The nanobody covered a largely helical surface of VapC, a tRNA(fMet)-specific endonuclease from Methanomicrobia. Aromatic and aliphatic side chains lay there among glutamates and arginines, with short loops exposing stretches of backbone.

Target sequence: MKSYKPMVAVDTSAIVKWFKIEENRESALKLRSWTEEGEITLVISAILPSECARGLKKAGWENKEIYEALDLLDRITNLCAIDLIPVDRLVVKSAQALVVEQNLYSADAIHAATAILTGSDFFVSSDAHHTKKSLEEYMENKGVKVLKLSEIERIEEE

Starting nanobody: QVQLQESGGGLVQAGGSLRLSCAASGNVSSINAMGWYRQAPGKEREFVAGIHRERTSYADSVKGRFTISRDNAKNTVYLQMNSLKPEDTAVYYCAALLASEFDPYWGQGTQVTVSS

In silico complex, binder last:
């Protein structure tokens, strides 16, 4: 039986825009709004909050500011339709294969594996975070449509 | 609670320059980032420039022509707009974002009109 609402997996590059004033933030906030309104289920890996912390640290944020952002992320994951997916042995084994066959960084492979193993309908990354064509094709063969953050209106076209 | 007041808008000829200001008041110590958006008639509000501490970012359409800067002592952010084009015509909005909130605070906007 087909899911009533889409499952949308995201990597860290898309979610980190919730915390910054920069291009395509509005699309990232739209994903948040759809999640809060129950229009989609947002799927994220358990490594995502730690990656957000690293990204904000590299962007020069002070520790207090980073902890405030992480608290905000924790609150929304507890209050909304967000599936926080643990990195268990099955995810690890799937990600290992992606690292080897697709030449991915480990974290990128974990996000892709999470999307595939949860049966997510979409996988969304920022426009600047290029998803390799071979990975995109592989994920689409598994039923996961790959979108850039600027393309998320296509989720509504179903 | 944060209040934002934009100023510096007006009419300018193509090729000219204009400097916008946005003064923040209220709970200003909580502001993490500030920026500028713009909205032309019949179009959606779009990102122009953002600043956090010393780090800046710009929309591709304004890169090299616009410069965002900040005076921390005055809690004021500026947008220096050079080499203005008719397509820059819009209402310019100041935005302020707290690290603890997703939704920014908005100013009331200031009109910039670039004549050919």
């Amino acid at each position: 039986m087909k899911s009533y609402k889409p499952m949308v997996a995201v990597d860290t590059s898309a979610i980190v825009k919730w915390f910054k004033i920069e291009e395509n933030r509005e699309s990232a906030l739209k994903l948040r709004s759809w999640t809060e309104e129950g229009e989609i289920t947002l799927v994220i890996s358990a490594i995502l909050p730690s990656e957000c912390a690293r990204g904000l640290k590299k962007a020069g944020w002070e520790n207090k500011e980073i902890y405030e952002a992480l608290d905000l992320l924790d609150r929304i994951t507890n209050l909304c339709a967000i599936d926080l997916i643990p990195v268990d042995r099955l995810v690890v084994k799937s990600a290992q294969a992606l690292v080897v066959e697709q030449n991915l960084y480990s974290a990128d492979a974990i996000h892709a594996a999470t999307a595939i193993l949860t049966g997510s309908d979409f996988f969304v990354s920022s426009d600047a975070h290029h998803t390799k064509k071979s990975l995109e094709e592989y994920m689409e063969n598994k039923g996961v449509k790959v979108l850039k953050l600027s393309e998320i209106e296509r989720i509504e076209e179903e | 609670q944060v209040q934002l007041q934009e100023s510096g808008g007006g009419l300018v000829q193509a090729g000219g320059s204009l400097r916008l200001s946005c003064a923040a008041s209220g709970n200003v110590s909580s502001i993490n980032a500030m920026g500028w958006y713009r909205q032309a008639p019949g179009k959606e509000r779009e990102f122009v420039a953002g600043i956090h501490r010393e780090r800046t970012s710009y929309a591709d359409s304004v890169k090299g022509r616009f410069t965002i800067s900040r005076d921390n002592a005055k809690n004021t952010v500026y947008l220096q707009m050079n080499s203005l084009k008719p397509e820059d015509t819009a209402v310019y909005y100041c935005a302020a974002l707290l690290a603890s909130e997703f939704d920014p605070y908005w100013g009331q906007g200031t009109q910039v009109t670039v004549s050919s």

All structures and binding outcomes described here were predicted by computer, and none was measured. Numbering runs sequentially along each chain and follows no antibody scheme.

At the start, the binder's CDR1 and CDR2 met the target between K58 and E65, framework residues lay against I21, E22, E23 and E26, and CDR3 reached toward W18, F19 and the neighbouring helices. Each candidate carried one binder mutation and was compared with the working design, the best found up to that point.

## Candidate 1: S100N

In CDR3, S100 only grazed the target's E68, L72 and R75. Replacing it with asparagine left predicted binding essentially unchanged, and the serine stayed. The amide skimmed the same residues, apparently adding little.

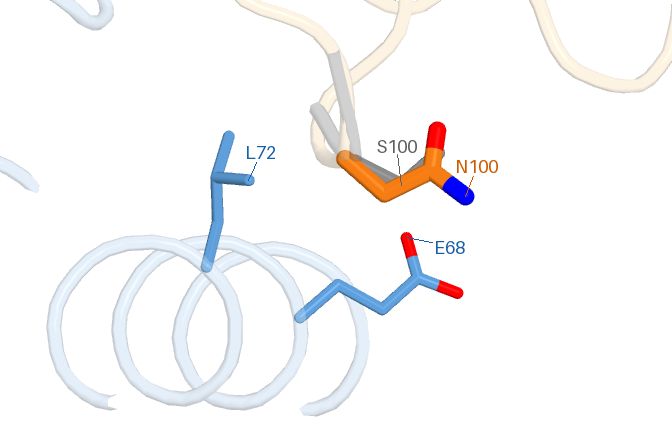
S100N beside the target's E68 and L72, with the old side chain in gray, the new one in orange and target residues in blue. Here and below, any dashes link polar atoms that lie close in one sampled model; the text goes by what most predictions agree on, which may be fewer bonds.

## Candidate 2: G35S

G35, in CDR1, lay at the very edge of contact with the target's I21. Serine there brought a large predicted loss and was discarded. No reliable binding arrangement emerged. Glycine may have left room that even a small side chain would obstruct, either beside I21 or within the nanobody.

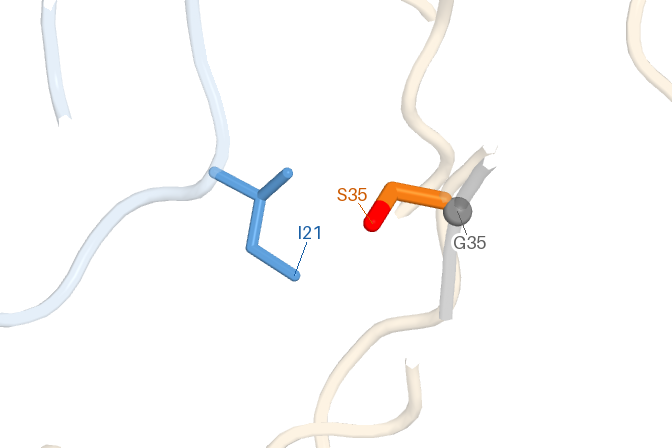
G35S near the target's I21.

## Candidate 3: Y58F

This mutation removed the hydroxyl from Y58, a CDR2 residue that brushed the target's E23. It was predicted to be harmless but offered no advantage, so it was not kept. Phenylalanine remained just as peripheral, suggesting that the hydroxyl mattered little. Elsewhere, the binder's A99 came against the target's W61.

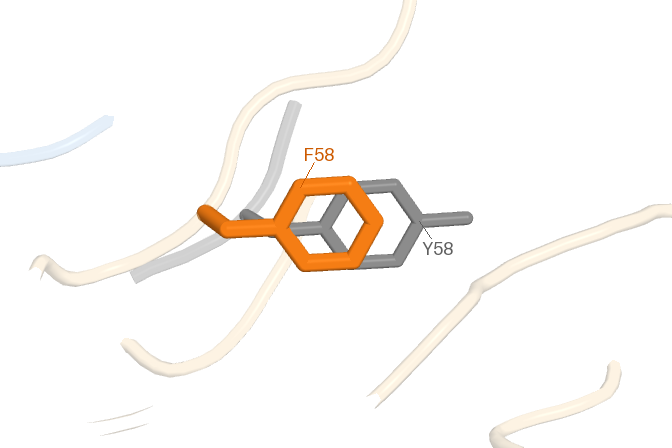
Y58F, with no target residue close enough to be drawn.

## Candidate 4: R55H

R55 in CDR2 rested on the target's A59 and hydrogen-bonded to the backbone of K58 and A59. With histidine, the modelled interface held level, and arginine was retained. Histidine gave up the bond to K58 but preserved both interactions with A59, which seemed sufficient.

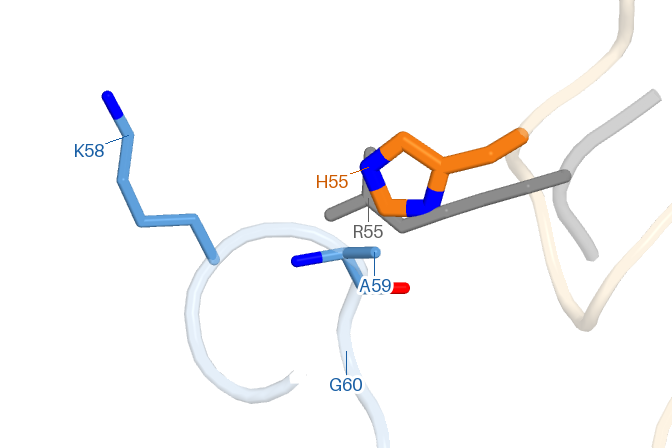
R55H alongside the target's K58, A59 and G60.

## Candidate 5: G35D

Aspartate next replaced G35, the glycine marginally in touch with the target's I21. The modelled interface deteriorated sharply, and the mutation was dropped. As with serine, the complex could not be placed with confidence. Since a neutral side chain had also fared badly, crowding was a likelier common cause than charge.

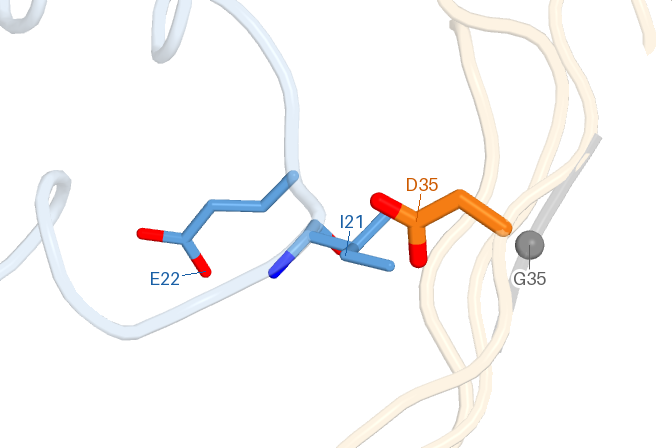
G35D laid onto the earlier design's pose, near the target's I21 and E22.

## Candidate 6: L97K

L97 in CDR3 made nonpolar contact with the target's I21 and R25. Lysine produced a clear predicted gain, and this candidate became the working design.

K97 preserved those contacts, reached the target's F19 and hydrogen-bonded to its backbone. A lysine can lay its hydrocarbon stem along a surface while its tip donates a hydrogen bond, and this probably outweighed the nearby positive charge of R25. The binder's A99 and S100 also settled against W61 and E68, respectively.

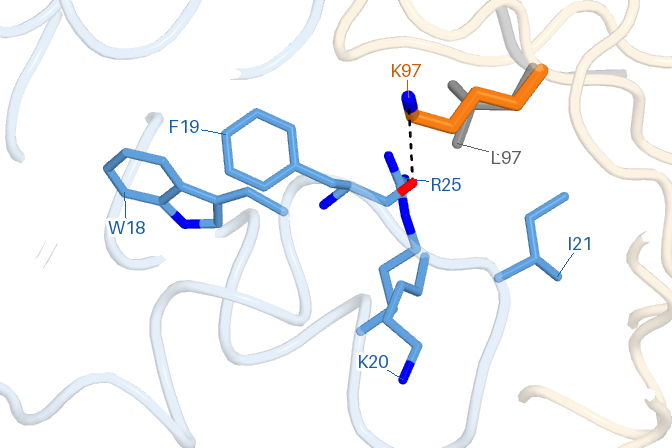
L97K among the target's W18, F19, K20, I21 and R25.

## Candidate 7: D103W

D103 in CDR3 formed a salt bridge with the target's R32. Exchanging it for tryptophan was predicted to be harmful, so aspartate stayed.

The indole leaned on the target's L29, but the charge pair was gone, as were the A99–W61 and S100–E68 contacts. New hydrogen bonds from the binder's H52 to E65 and from its S57 to the I21 backbone apparently could not compensate.

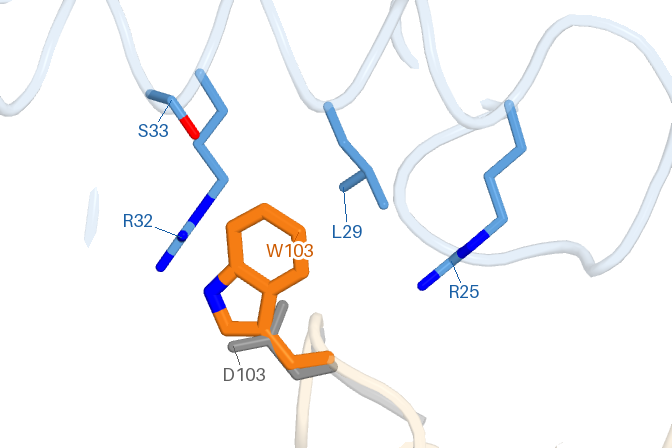
D103W near the target's R25, L29, R32 and S33.

## Candidate 8: S100E

S100, now resting against the target's E68, was changed to glutamate. The prediction showed neither gain nor loss, and the working design stood. E100 maintained the contact despite bringing like charges together, perhaps because water could screen them at this position.

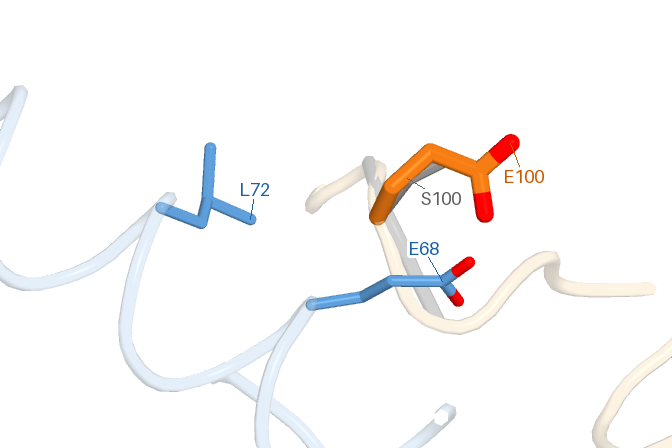
S100E beside the target's E68 and L72.

## Candidate 9: N32I

In CDR1, N32 lay against the target's W61 and hydrogen-bonded to E65. Isoleucine caused a large predicted loss and was set aside.

It touched both residues but had no donor for the carboxylate. Farther away, the binder's Y37 lost its hydrogen bond to E26, and K97 lost both its bond to F19 and its contact with R25. The small amide may therefore have helped seat the whole interface.

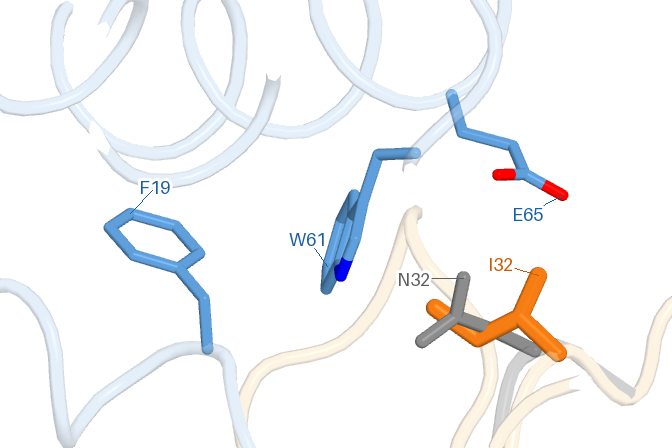
N32I with the target's F19, W61 and E65.

## Candidate 10: M34L

M34 in CDR1 had only a glancing contact with the target's I21. Leucine made no appreciable difference to the modelled interface and was not adopted. It stayed equally remote, as might be expected at a position that usually faces the nanobody's core.

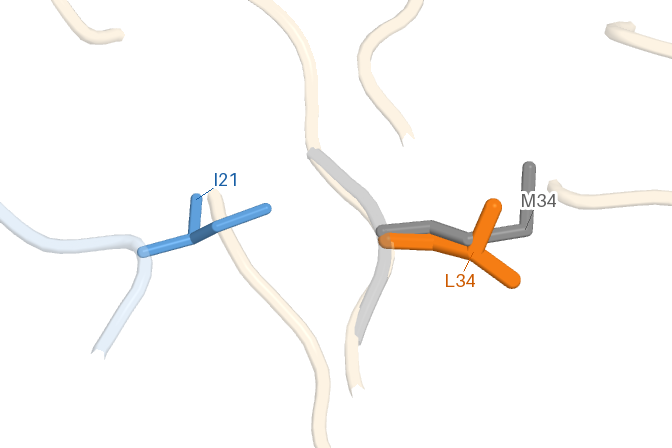
M34L near the target's I21.

## Candidate 11: K97M

Methionine replaced K97, which touched the target's F19, I21 and R25 and bonded to the F19 backbone. The modelled interface deteriorated, and lysine was retained. Methionine touched the same residues and removed the like-charge pairing with R25, but, like the original leucine, could not donate the hydrogen bond. This pointed to the lysine's amino group as the useful feature.

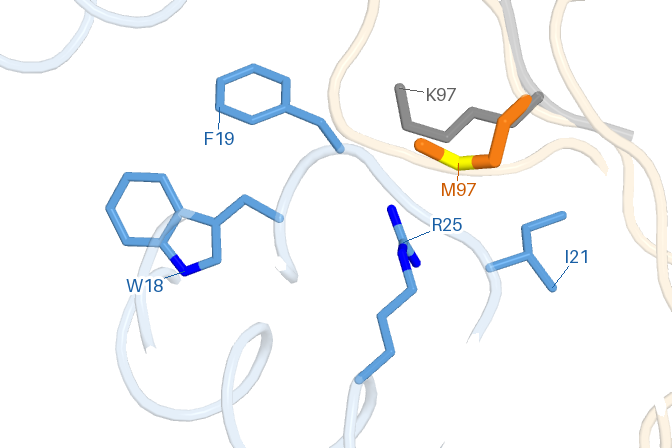
K97M among the target's W18, F19, I21 and R25.

## Candidate 12: K97E

This mutation reversed the charge of K97, the backbone partner of the target's F19 and a close neighbour of R25. A large predicted loss ruled it out, and the model found no convincing way to dock the variant. Although glutamate might have paired with R25, it could not donate to a backbone carbonyl and may have been repelled by the acidic residues nearby.

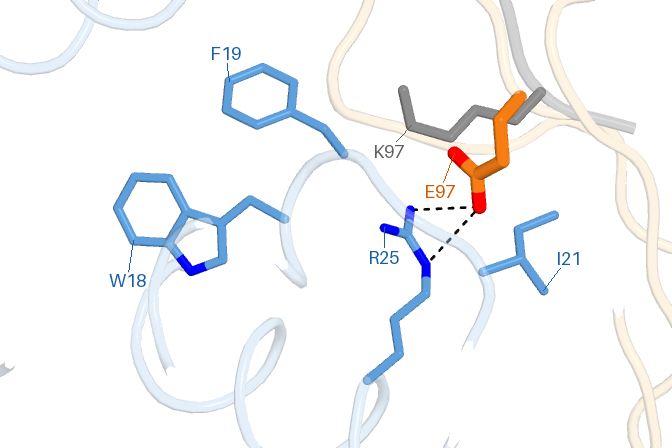
K97E with the target's W18, F19, I21 and R25.

## Candidate 13: S100N

Asparagine was tried again at S100, now with K97 present and the serine lying against the target's E68. This time the mutation was predicted to be helpful, and it was carried forward into the working design.

N100 kept the E68 contact, while the binder's S57 gained a hydrogen bond to the I21 backbone and A99 parted from W61. The local contacts did not explain the gain. K97 may have altered how CDR3 sat, allowing a previously neutral mutation to count.

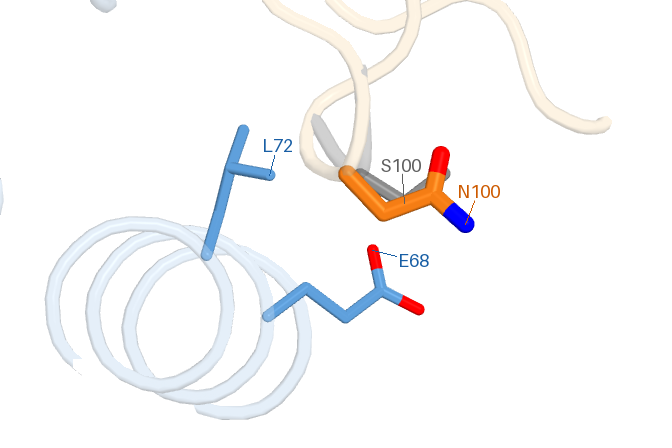
S100N in the K97 background, beside the target's E68 and L72.

## Candidate 14: N100I

N100, in contact with the target's E68, was replaced by isoleucine. The modelled interface deteriorated severely, so asparagine remained. Isoleucine still met E68, but the S57 bond to I21 disappeared. Since serine, glutamate and asparagine had all been accommodated, a branched, nonpolar side chain probably suited either the charged surroundings or the loop's shape poorly.

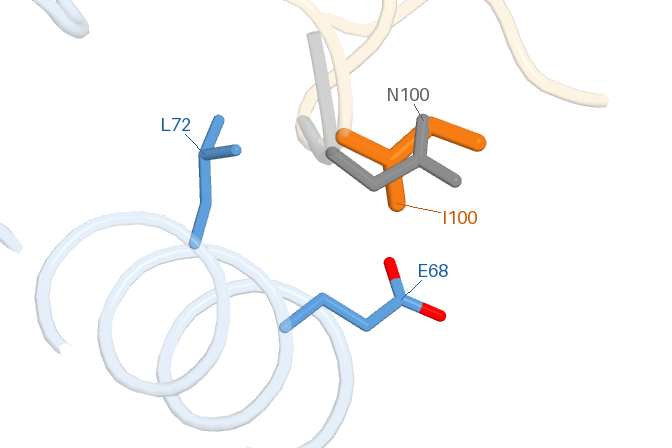
N100I beside the target's E68 and L72.

## Candidate 15: N32Y

Tyrosine was introduced at N32, which touched the target's W61 and hydrogen-bonded to E65. It was predicted to be very harmful and was rejected. No dependable model of the complex resulted. The ring was probably too bulky to reproduce the amide's bond, which, together with the isoleucine result, suggested a need for both compactness and a donor.

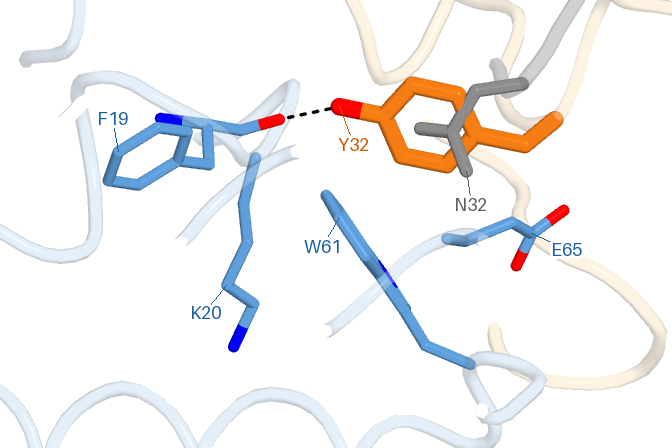
N32Y near the target's F19, K20, W61 and E65.

## Candidate 16: H52F

H52 in CDR2 sat against the target's W61. Phenylalanine gave a plain predicted loss, and histidine was kept. The new ring touched G60 as well as W61, but the binder's S57 no longer bonded to I21. The larger, nonpolar ring may have displaced CDR2 slightly.

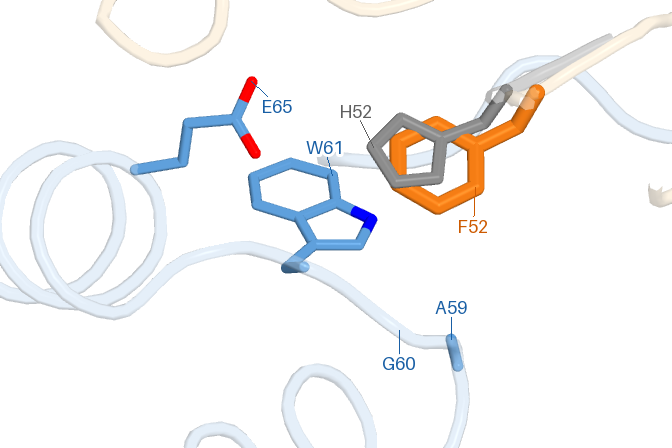
H52F with the target's A59, G60, W61 and E65.

## What the target favored

The best design overall was candidate 13, carrying L97K+S100N. Its predicted binding was far better than that of the starting nanobody, with moderate confidence in the modelled interface.

Final nanobody: QVQLQESGGGLVQAGGSLRLSCAASGNVSSINAMGWYRQAPGKEREFVAGIHRERTSYADSVKGRFTISRDNAKNTVYLQMNSLKPEDTAVYYCAAKLANEFDPYWGQGTQVTVSS

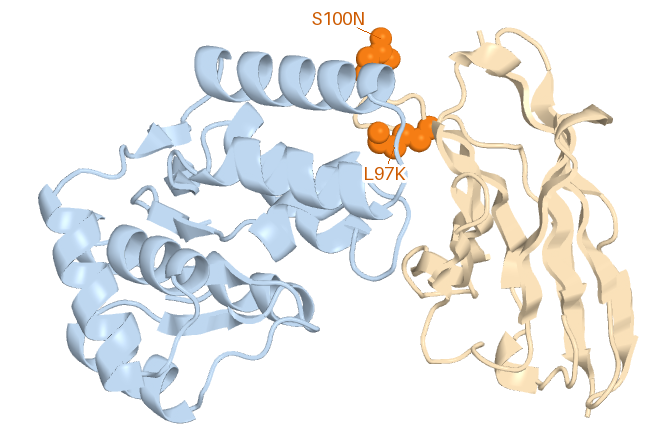
The whole final complex, with the target in pale blue, the binder in pale orange and the side chains that differ from the start as orange spheres.

The predictions favored precisely placed polar groups on the binder: a compact amide at 32 for the target's E65, a lysine at 97 reaching the F19 backbone, and an aspartate at 103 opposite R32. Histidine was preferred to phenylalanine at 52, beside W61. Position 100, next to E68, accommodated the polar residues tried, with asparagine best once K97 was present. The binder's 34, 55 and 58 accepted the conservative exchanges tested.

Much of the modelled nonpolar contact came from the binder's F102, against W18, F19, L72 and I76, and from its A33 and F47 against I21, although none of these was varied. The predictions argued against adding a side chain at G35, placing an acid at 97, or trading the polar residues at 32, 52, 97, 100 and 103 for hydrophobic or bulky aromatic ones.